Q: The target is an 8-oxo-dGTP diphosphatase from Bacteroidota: MTDINSIVVVAAIIKNENKILITRKAQGKSNAGKWELPGGKVKDGEQEKSALKREINEELGILIDVEEFFMANRHSYHEITIELRAYWCRYSGGTIKYTDHDRAEWVSAADLSGYIFSAADIAIIEKIQERV

The starting design is a 94-residue minibinder: QSRVEILPFDPNASPEERAAARAFQAEVVAELRESYESGDPRLSPRADEYFDRIEALPPDLKSRFLKSLFDLMDDDPGLMIEVLDLLRAREEAQ

Backbone model:
Amino acid sequence: MTDINSIVVVAAIIKNENKILITRKAQGKSNAGKWELPGGKVKDGEQEKSALKREINEELGILIDVEEFFMANRHSYHEITIELRAYWCRYSGGTIKYTDHDRAEWVSAADLSGYIFSAADIAIIEKIQERV
Amino acid sequence: QSRVEILPFDPNASPEERAAARAFQAEVVAELRESYESGDPRLSPRADEYFDRIEALPPDLKSRFLKSLFDLMDDDPGLMIEVLDLLRAREEAQ
Repeated sequence: MTDINSIVVVAAIIKNENKILITRKAQGKSNAGKWELPGGKVKDGEQEKSALKREINEELGILIDVEEFFMANRHSYHEITIELRAYWCRYSGGTIKYTDHDRAEWVSAADLSGYIFSAADIAIIEKIQERV
Repeated sequence: QSRVEILPFDPNASPEERAAARAFQAEVVAELRESYESGDPRLSPRADEYFDRIEALPPDLKSRFLKSLFDLMDDDPGLMIEVLDLLRAREEAQ
């Protein structure tokens, strides 16, 4: 049974050296043409870090080590809440393959401001840039 | 006589009425997706009226409505977040 009243979405801030992976959804998907941090919904009974590893492998074909929690944003309407939870991750292998995305770029934190992000990710991106 | 407020899960509606409600819901979701992708937040009058009716529902029916709407968006958390923020903003503006 899915608990529609509380949905958890995980997002990966994947580091490789001094760069962070950002992706752009393909045409015909929501938010097409805007950049985002990769991730997805946590399934019932699934641990958040396991969900991130699974989503990143399914969407991009790469391997990551999920590290510490970074921040969460909460989006609510009455009893329904979607919580977007971002984790630091480390790239650990594989070559990017595209299923839901048509672009992926490794970008320094300073250069992130040159990209247009989905509204859900803007606060996370800004916080990343404050930390560097 | 009125079919205007029938939700796709209303057990008192006929199968035809529920199918019509589901089809309209899918049209609204498609409109929301286009609005979100283009960056234009304006809704058509039909979609705007539909959300007005949803906002007037009792809380348990709102939750069921949102579940049915999210089933149409299941692989797109960004769109789900946008819809929640839209609904909250509409209520705060009232």

How does it sit?

A: The structures and binding effects here are model predictions, so experiments might show something different. Binder helices 3 and 4 lay L66, F70, I81, L84 and L87 across target strand residues I7, H75, Y77, I80 and I82. The binder loop between them pairs D74 with target K41, while helix 1 meets the target loop at S30 and N31.

Q: Binder E37 grazes the target's G28 to A32 loop, and R88 hydrogen-bonds to the backbone of target S76. Is the E37->L, R88->I mutant better, worse or a tie?

A: Far worse, by prediction, with no reliable placement on the target. Isoleucine cannot make arginine's hydrogen bond, and leucine may suit the polar loop poorly.

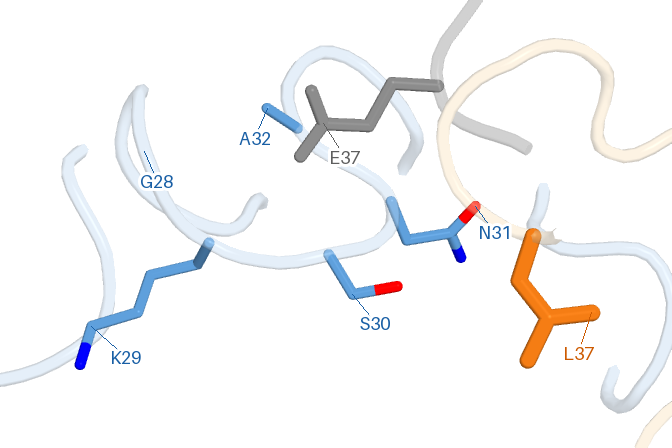
E37->L laid onto the baseline pose near target G28 to A32, with the old side chain gray, the new one orange and target residues blue. Here and below, any dashes link polar atoms that lie close in one sampled model; the text follows the consensus of the predictions, so the two can differ.

Q: Binder Y36 rests on target N31, and L84 on target Y77, I80 and I82. Does Y36->R with L84->R gain affinity?

A: No, predicted affinity falls. R36 only brushes N31. R84 lies against target H75 and Y77 and bonds to the S76 backbone, while binder D85 and R88 lose their hydrogen bonds. The long arginine may displace its neighbors.

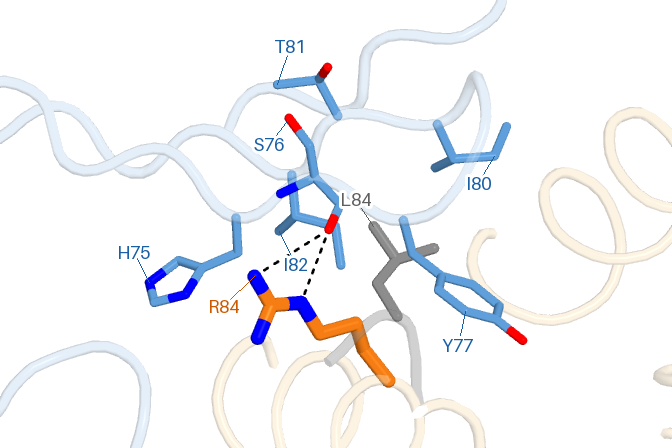
L84->R beside target H75, S76 and Y77.

Q: Binder P77 sits on target V9, L79 skims target S30, and L87 leans on target Y77. Are P77->N, L79->H and L87->D likely to reinforce the interaction?

A: No, likely badly undermined: the model cannot settle on a pose. Two nonpolar contact residues turn polar, a plausible cause.

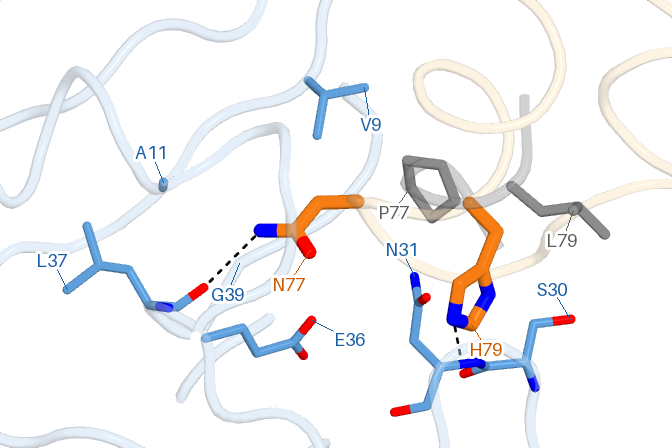
P77->N and L79->H with target V9, S30 and N31.

Q: Binder R33 touches target S30, and L66 touches target Y77 and I80. Would swapping in R33->K and L66->Y be an upgrade?

A: More of a wash, as modelled. K33 makes no lasting contact, and Y66 meets target Y77 and H78. Binder F70 slides from target I7 and I82 to I80, and binder E55 gains hydrogen bonds, so gains may offset losses. The baseline stays.

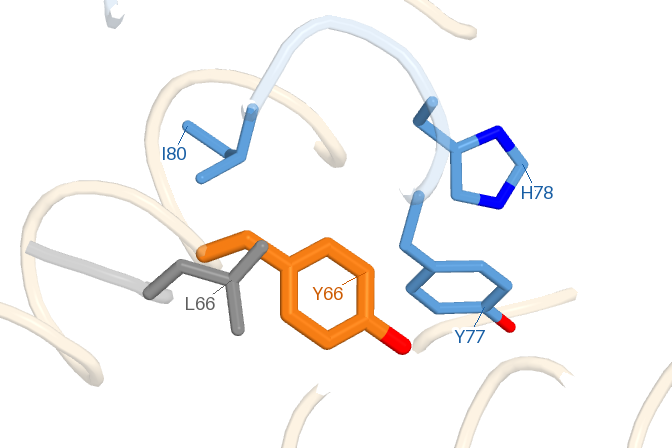
L66->Y with target Y77, H78 and I80.

Q: Binder K62 grazes target Y77 and H78, E91 contacts both, and I81 nestles against target H75, I82 and A120. How would you tag K62->P, I81->F, E91->Y?

A: Worse, the model says. P62 hardly reaches H78, and F81 adds target V9 and L84. Y91 keeps Y77 but lacks glutamate's hydrogen bond to H78, a loss that may outweigh the extra packing.

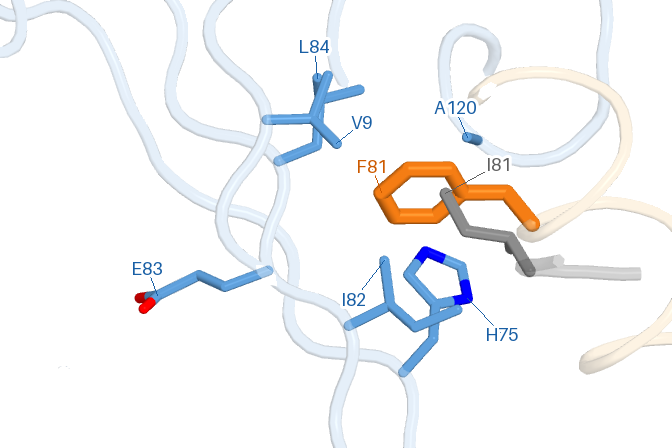
I81->F among target V9, H75, I82, L84 and A120.

Q: Binder K62 skims target Y77 and H78, K67 skims target I4, and D74 forms a salt bridge with target K41. Do K62->W, K67->I and D74->H raise affinity?

A: No, expected affinity drops sharply, and no convincing complex emerges. Added bulk or the lost charge pair could be responsible.

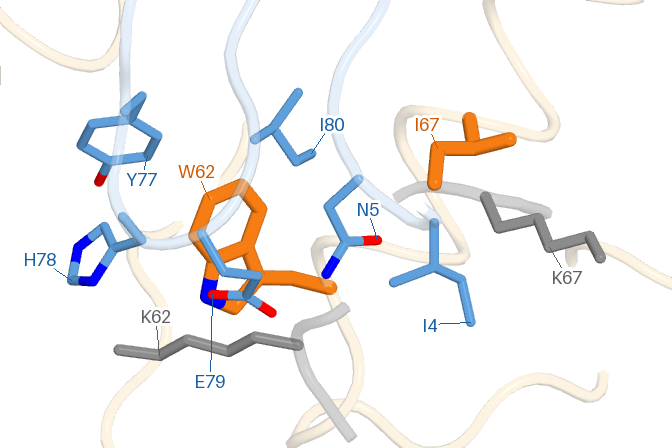
K62->W and K67->I with target I4, Y77 and H78.

Q: Would K67->V, D74->Y and L79->T strengthen the interaction? These replace the same K41 salt bridge and light touches on target I4 and S30.

A: No, they likely weaken it. V67 brushes target I4, N5 and I80, while Y74 and T79 find no steady partner. Binder F70 also leaves target I7, so lost packing may matter alongside lost charge.

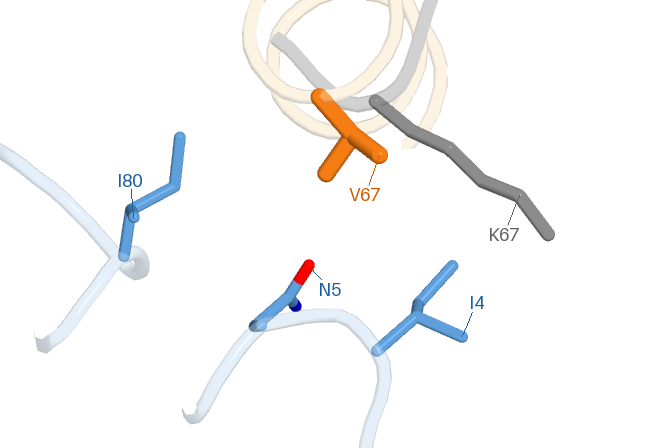
K67->V near target I4, N5 and I80.

Q: Binder K67 and D75 just reach target I4 and K25 respectively, while I81 sits against target H75, I82 and A120. Suppose someone swapped in K67->E, D75->E and I81->E. An upgrade?

A: A large predicted downgrade, without a trustworthy pose. Burying a carboxylate at 81, among largely nonpolar neighbors, is probably costly, though it is not tested alone.

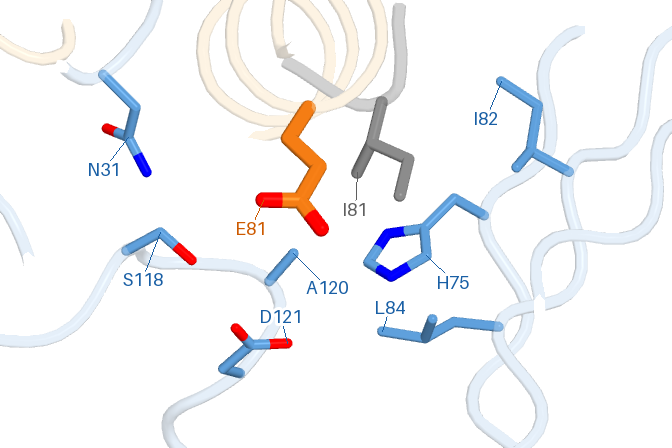
I81->E laid onto the baseline pose near target H75, I82 and A120.

Q: Binder E37 and L79 both lie lightly against the target loop around S30. Better, worse or tie for E37->M with L79->D?

A: Much worse in the prediction, which finds no dependable docking. Such faint contacts don't explain it, although both mutants that make position 37 nonpolar fare badly.

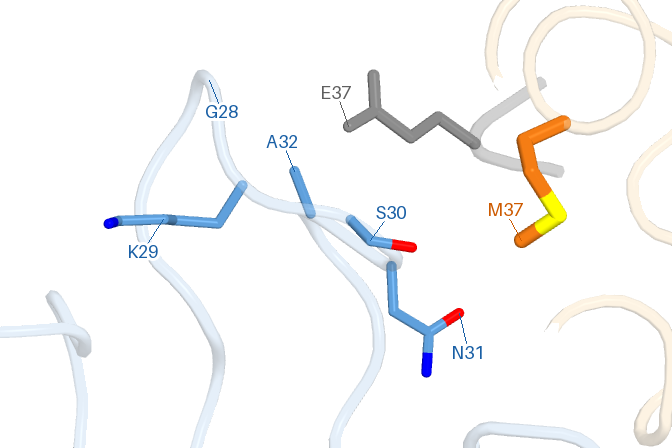
E37->M laid onto the baseline pose beside target G28 to A32.

Q: Binder Y36 lies on target N31, and D74 pairs with target K41. Is Y36->L with D74->Q a gain in affinity?

A: No, computed affinity is about unchanged, and the baseline stands. L36 makes a backbone hydrogen bond to target K34, while Q74 barely reaches K41. The salt bridge therefore looks dispensable, at least in this combination.

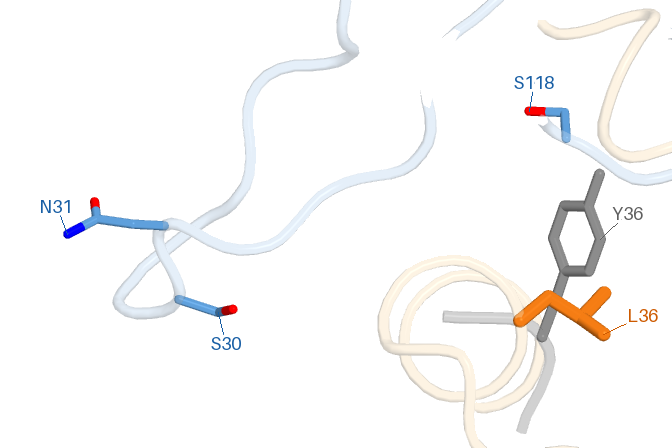
Y36->L near target S30, N31 and S118.

Q: Binder K62 grazes target Y77 and H78, and L84 covers target Y77, I80 and I82. Are K62->P and L84->N likely to reinforce binding?

A: Yes, likely reinforced, and this becomes the baseline. The pose shifts: P62 settles on target H78, as do binder F24 and L66, and binder P45 meets target G28. N84 hydrogen-bonds to the target H75 backbone while still touching I82. A short amide may satisfy the strand's backbone without arginine's bulk, but neither mutation is isolated.

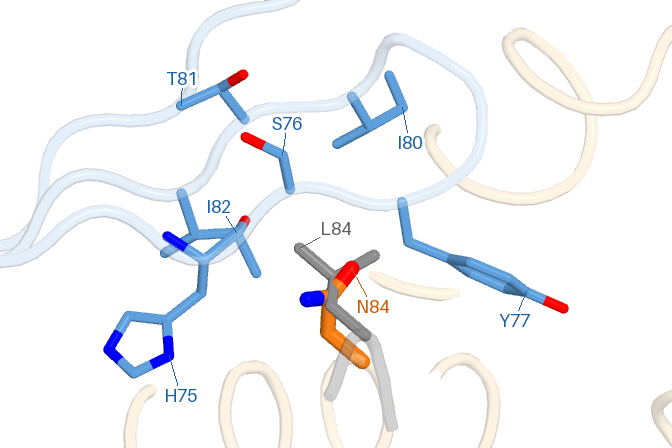
L84->N with target H75, Y77 and I82.

Q: In this baseline, binder P8 has no steady contact, K67 rests on target I7 near the like-charged K41, and I81 keeps its usual partners. Would P8->I, K67->E and I81->F be an upgrade?

A: No, a steep predicted downgrade, with no credible pose. Removing the charge repulsion looks attractive on paper, but glutamate may pack poorly on I7, or phenylalanine may crowd its site.

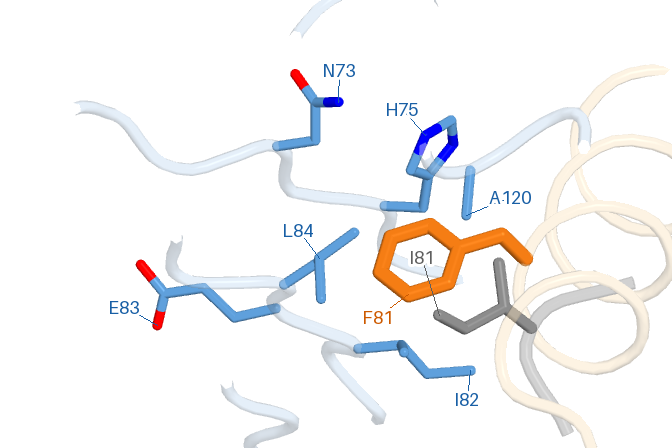
I81->F with target H75, I82 and A120.

Q: Binder L43 brushes target K29 and S30, and M80 now lies on target I7 and I82. What tag goes on L43->Q, M80->I?

A: Far worse, as modelled. Q43 has no stable partner, and the binder's new I80 keeps both of methionine's. But the pose moves, taking binder F24 off target H78 and P45 off target G28. The branched isoleucine or the polar glutamine may disturb how the binder seats.

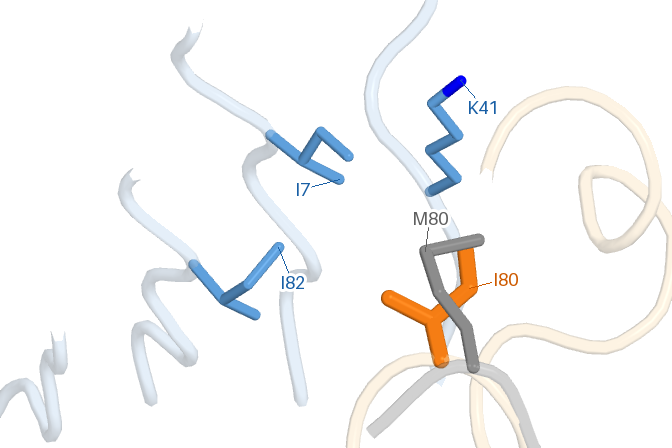
M80->I beside target I7, K41 and I82.

Q: Binder S44 hydrogen-bonds to the target G28 backbone, and K67 rests on target I7. Do S44->L and K67->E improve affinity?

A: No, predicted affinity is greatly reduced. L44 loses the bond, E67 only skims target N5 and I80, and the pose shifts, shedding packing on target G28 and H78. Serine's hydroxyl and lysine's long nonpolar stem may both help hold the pose.

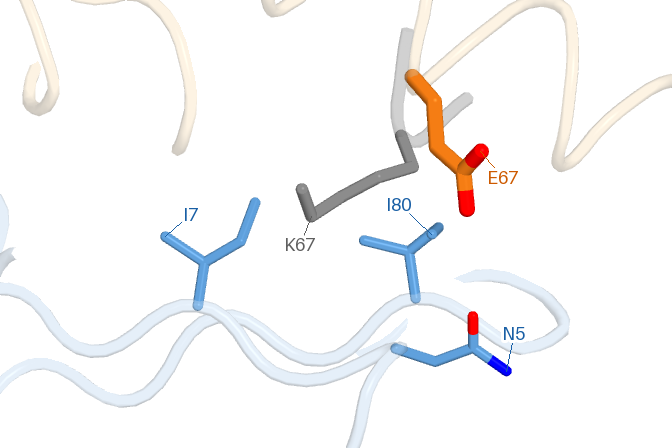
K67->E near target N5, I7 and I80.

Q: Binder E34 and S35 make no lasting contact, while L79 now touches target S30 and bonds to it through the backbone. Would E34->A, S35->M and L79->E reinforce the interaction?

A: Yes, that is the prediction, and all three carry forward. A34 and M35 stay clear of the target, and binder E79 keeps leucine's contacts. Binder F24 gains target Y77, while P41 and D75 add backbone hydrogen bonds to target N31 and K29. The benefit seems indirect, since the mutated residues gain no contacts themselves.

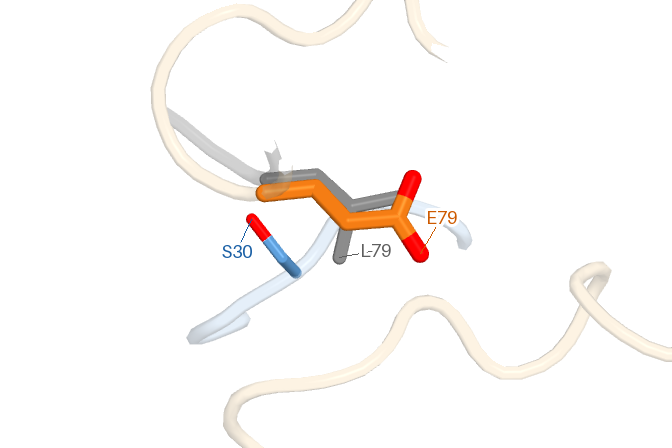
L79->E beside target S30.

Q: Binder L66 and L87 both press on target Y77, and L66 also on target I80. Suppose someone swapped in L66->I and L87->M. Would that help?

A: No, it is a major computed downgrade, leaving the placement uncertain. Both swaps stay hydrophobic, which suggests that shape matters around Y77.

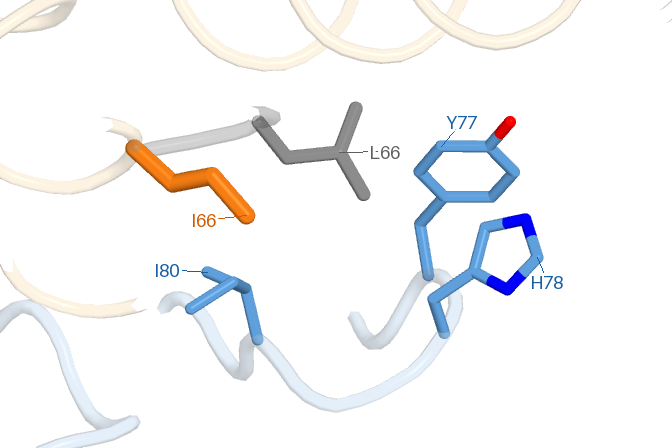
L66->I with target Y77, H78 and I80.

Q: Binder S63 touches target I80, L66 touches target Y77 and I80, and D76 bonds to target K25 and S30. Tag S63->M, L66->W, D76->T.

A: Far worse by prediction, with no well-defined complex. Two larger side chains may crowd target I80, and threonine cannot keep the salt bridge to K25.

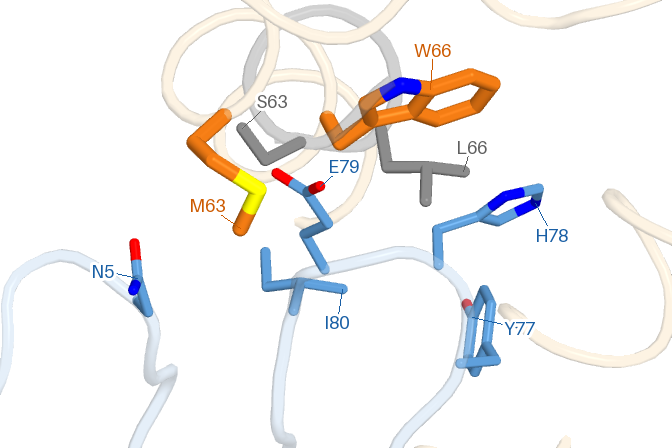
S63->M and L66->W around target Y77, H78 and I80.

Q: Binder R42 grazes target S30 and N31, and E91 hydrogen-bonds to target Y77 and H78. Does R42->Q with E91->T gain affinity?

A: No, expected affinity declines. Q42 grazes the same residues, but T91 scarcely reaches Y77, and binder F24 loses that ring too. Threonine is probably too short to replace glutamate's hydrogen bonds.

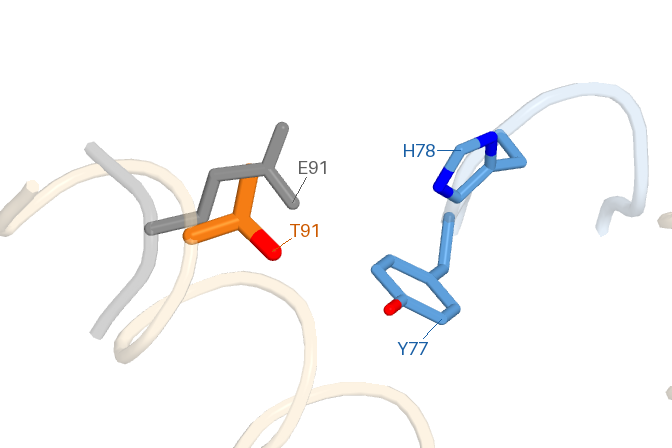
E91->T near target Y77 and H78.

Q: Which design comes out best overall?

A: The one carrying E34->A, S35->M, K62->P, L79->E and L84->N. It is predicted to bind far better than the start, with a confidently modelled interface: QSRVEILPFDPNASPEERAAARAFQAEVVAELRAMYESGDPRLSPRADEYFDRIEALPPDLPSRFLKSLFDLMDDDPGEMIEVNDLLRAREEAQ

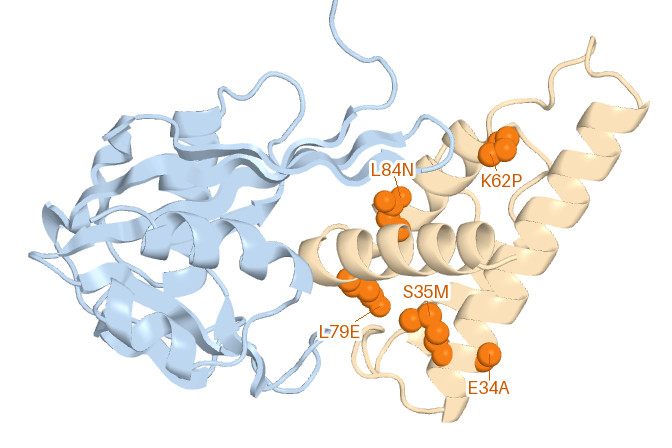
The final complex, with the target pale blue, the binder pale orange and side chains that differ from the start as orange spheres.

Q: What does this target want from a binder?

A: The predictions favor close nonpolar packing on target I7, V9, Y77, H78, I80 and I82, supplied by binder F24, P62, L66, F70, P77, M80, I81 and L87. They also favor polar partners along the target's H75 to H78 stretch: a short amide at binder 84, then D85, R88 and a long acid at 91. Binder D76 holds target K25 and S30, and D71 and D74 pair with target K41, though D74 appears replaceable.

The predictions disfavor mutants carrying acids at binder 67, 81 or 87, nonpolar residues at 37 or 44, phenylalanine at 81, arginine at 84, or isoleucine at 66 or 80. Every mutant combines several mutations, so these single-position lessons remain inferences.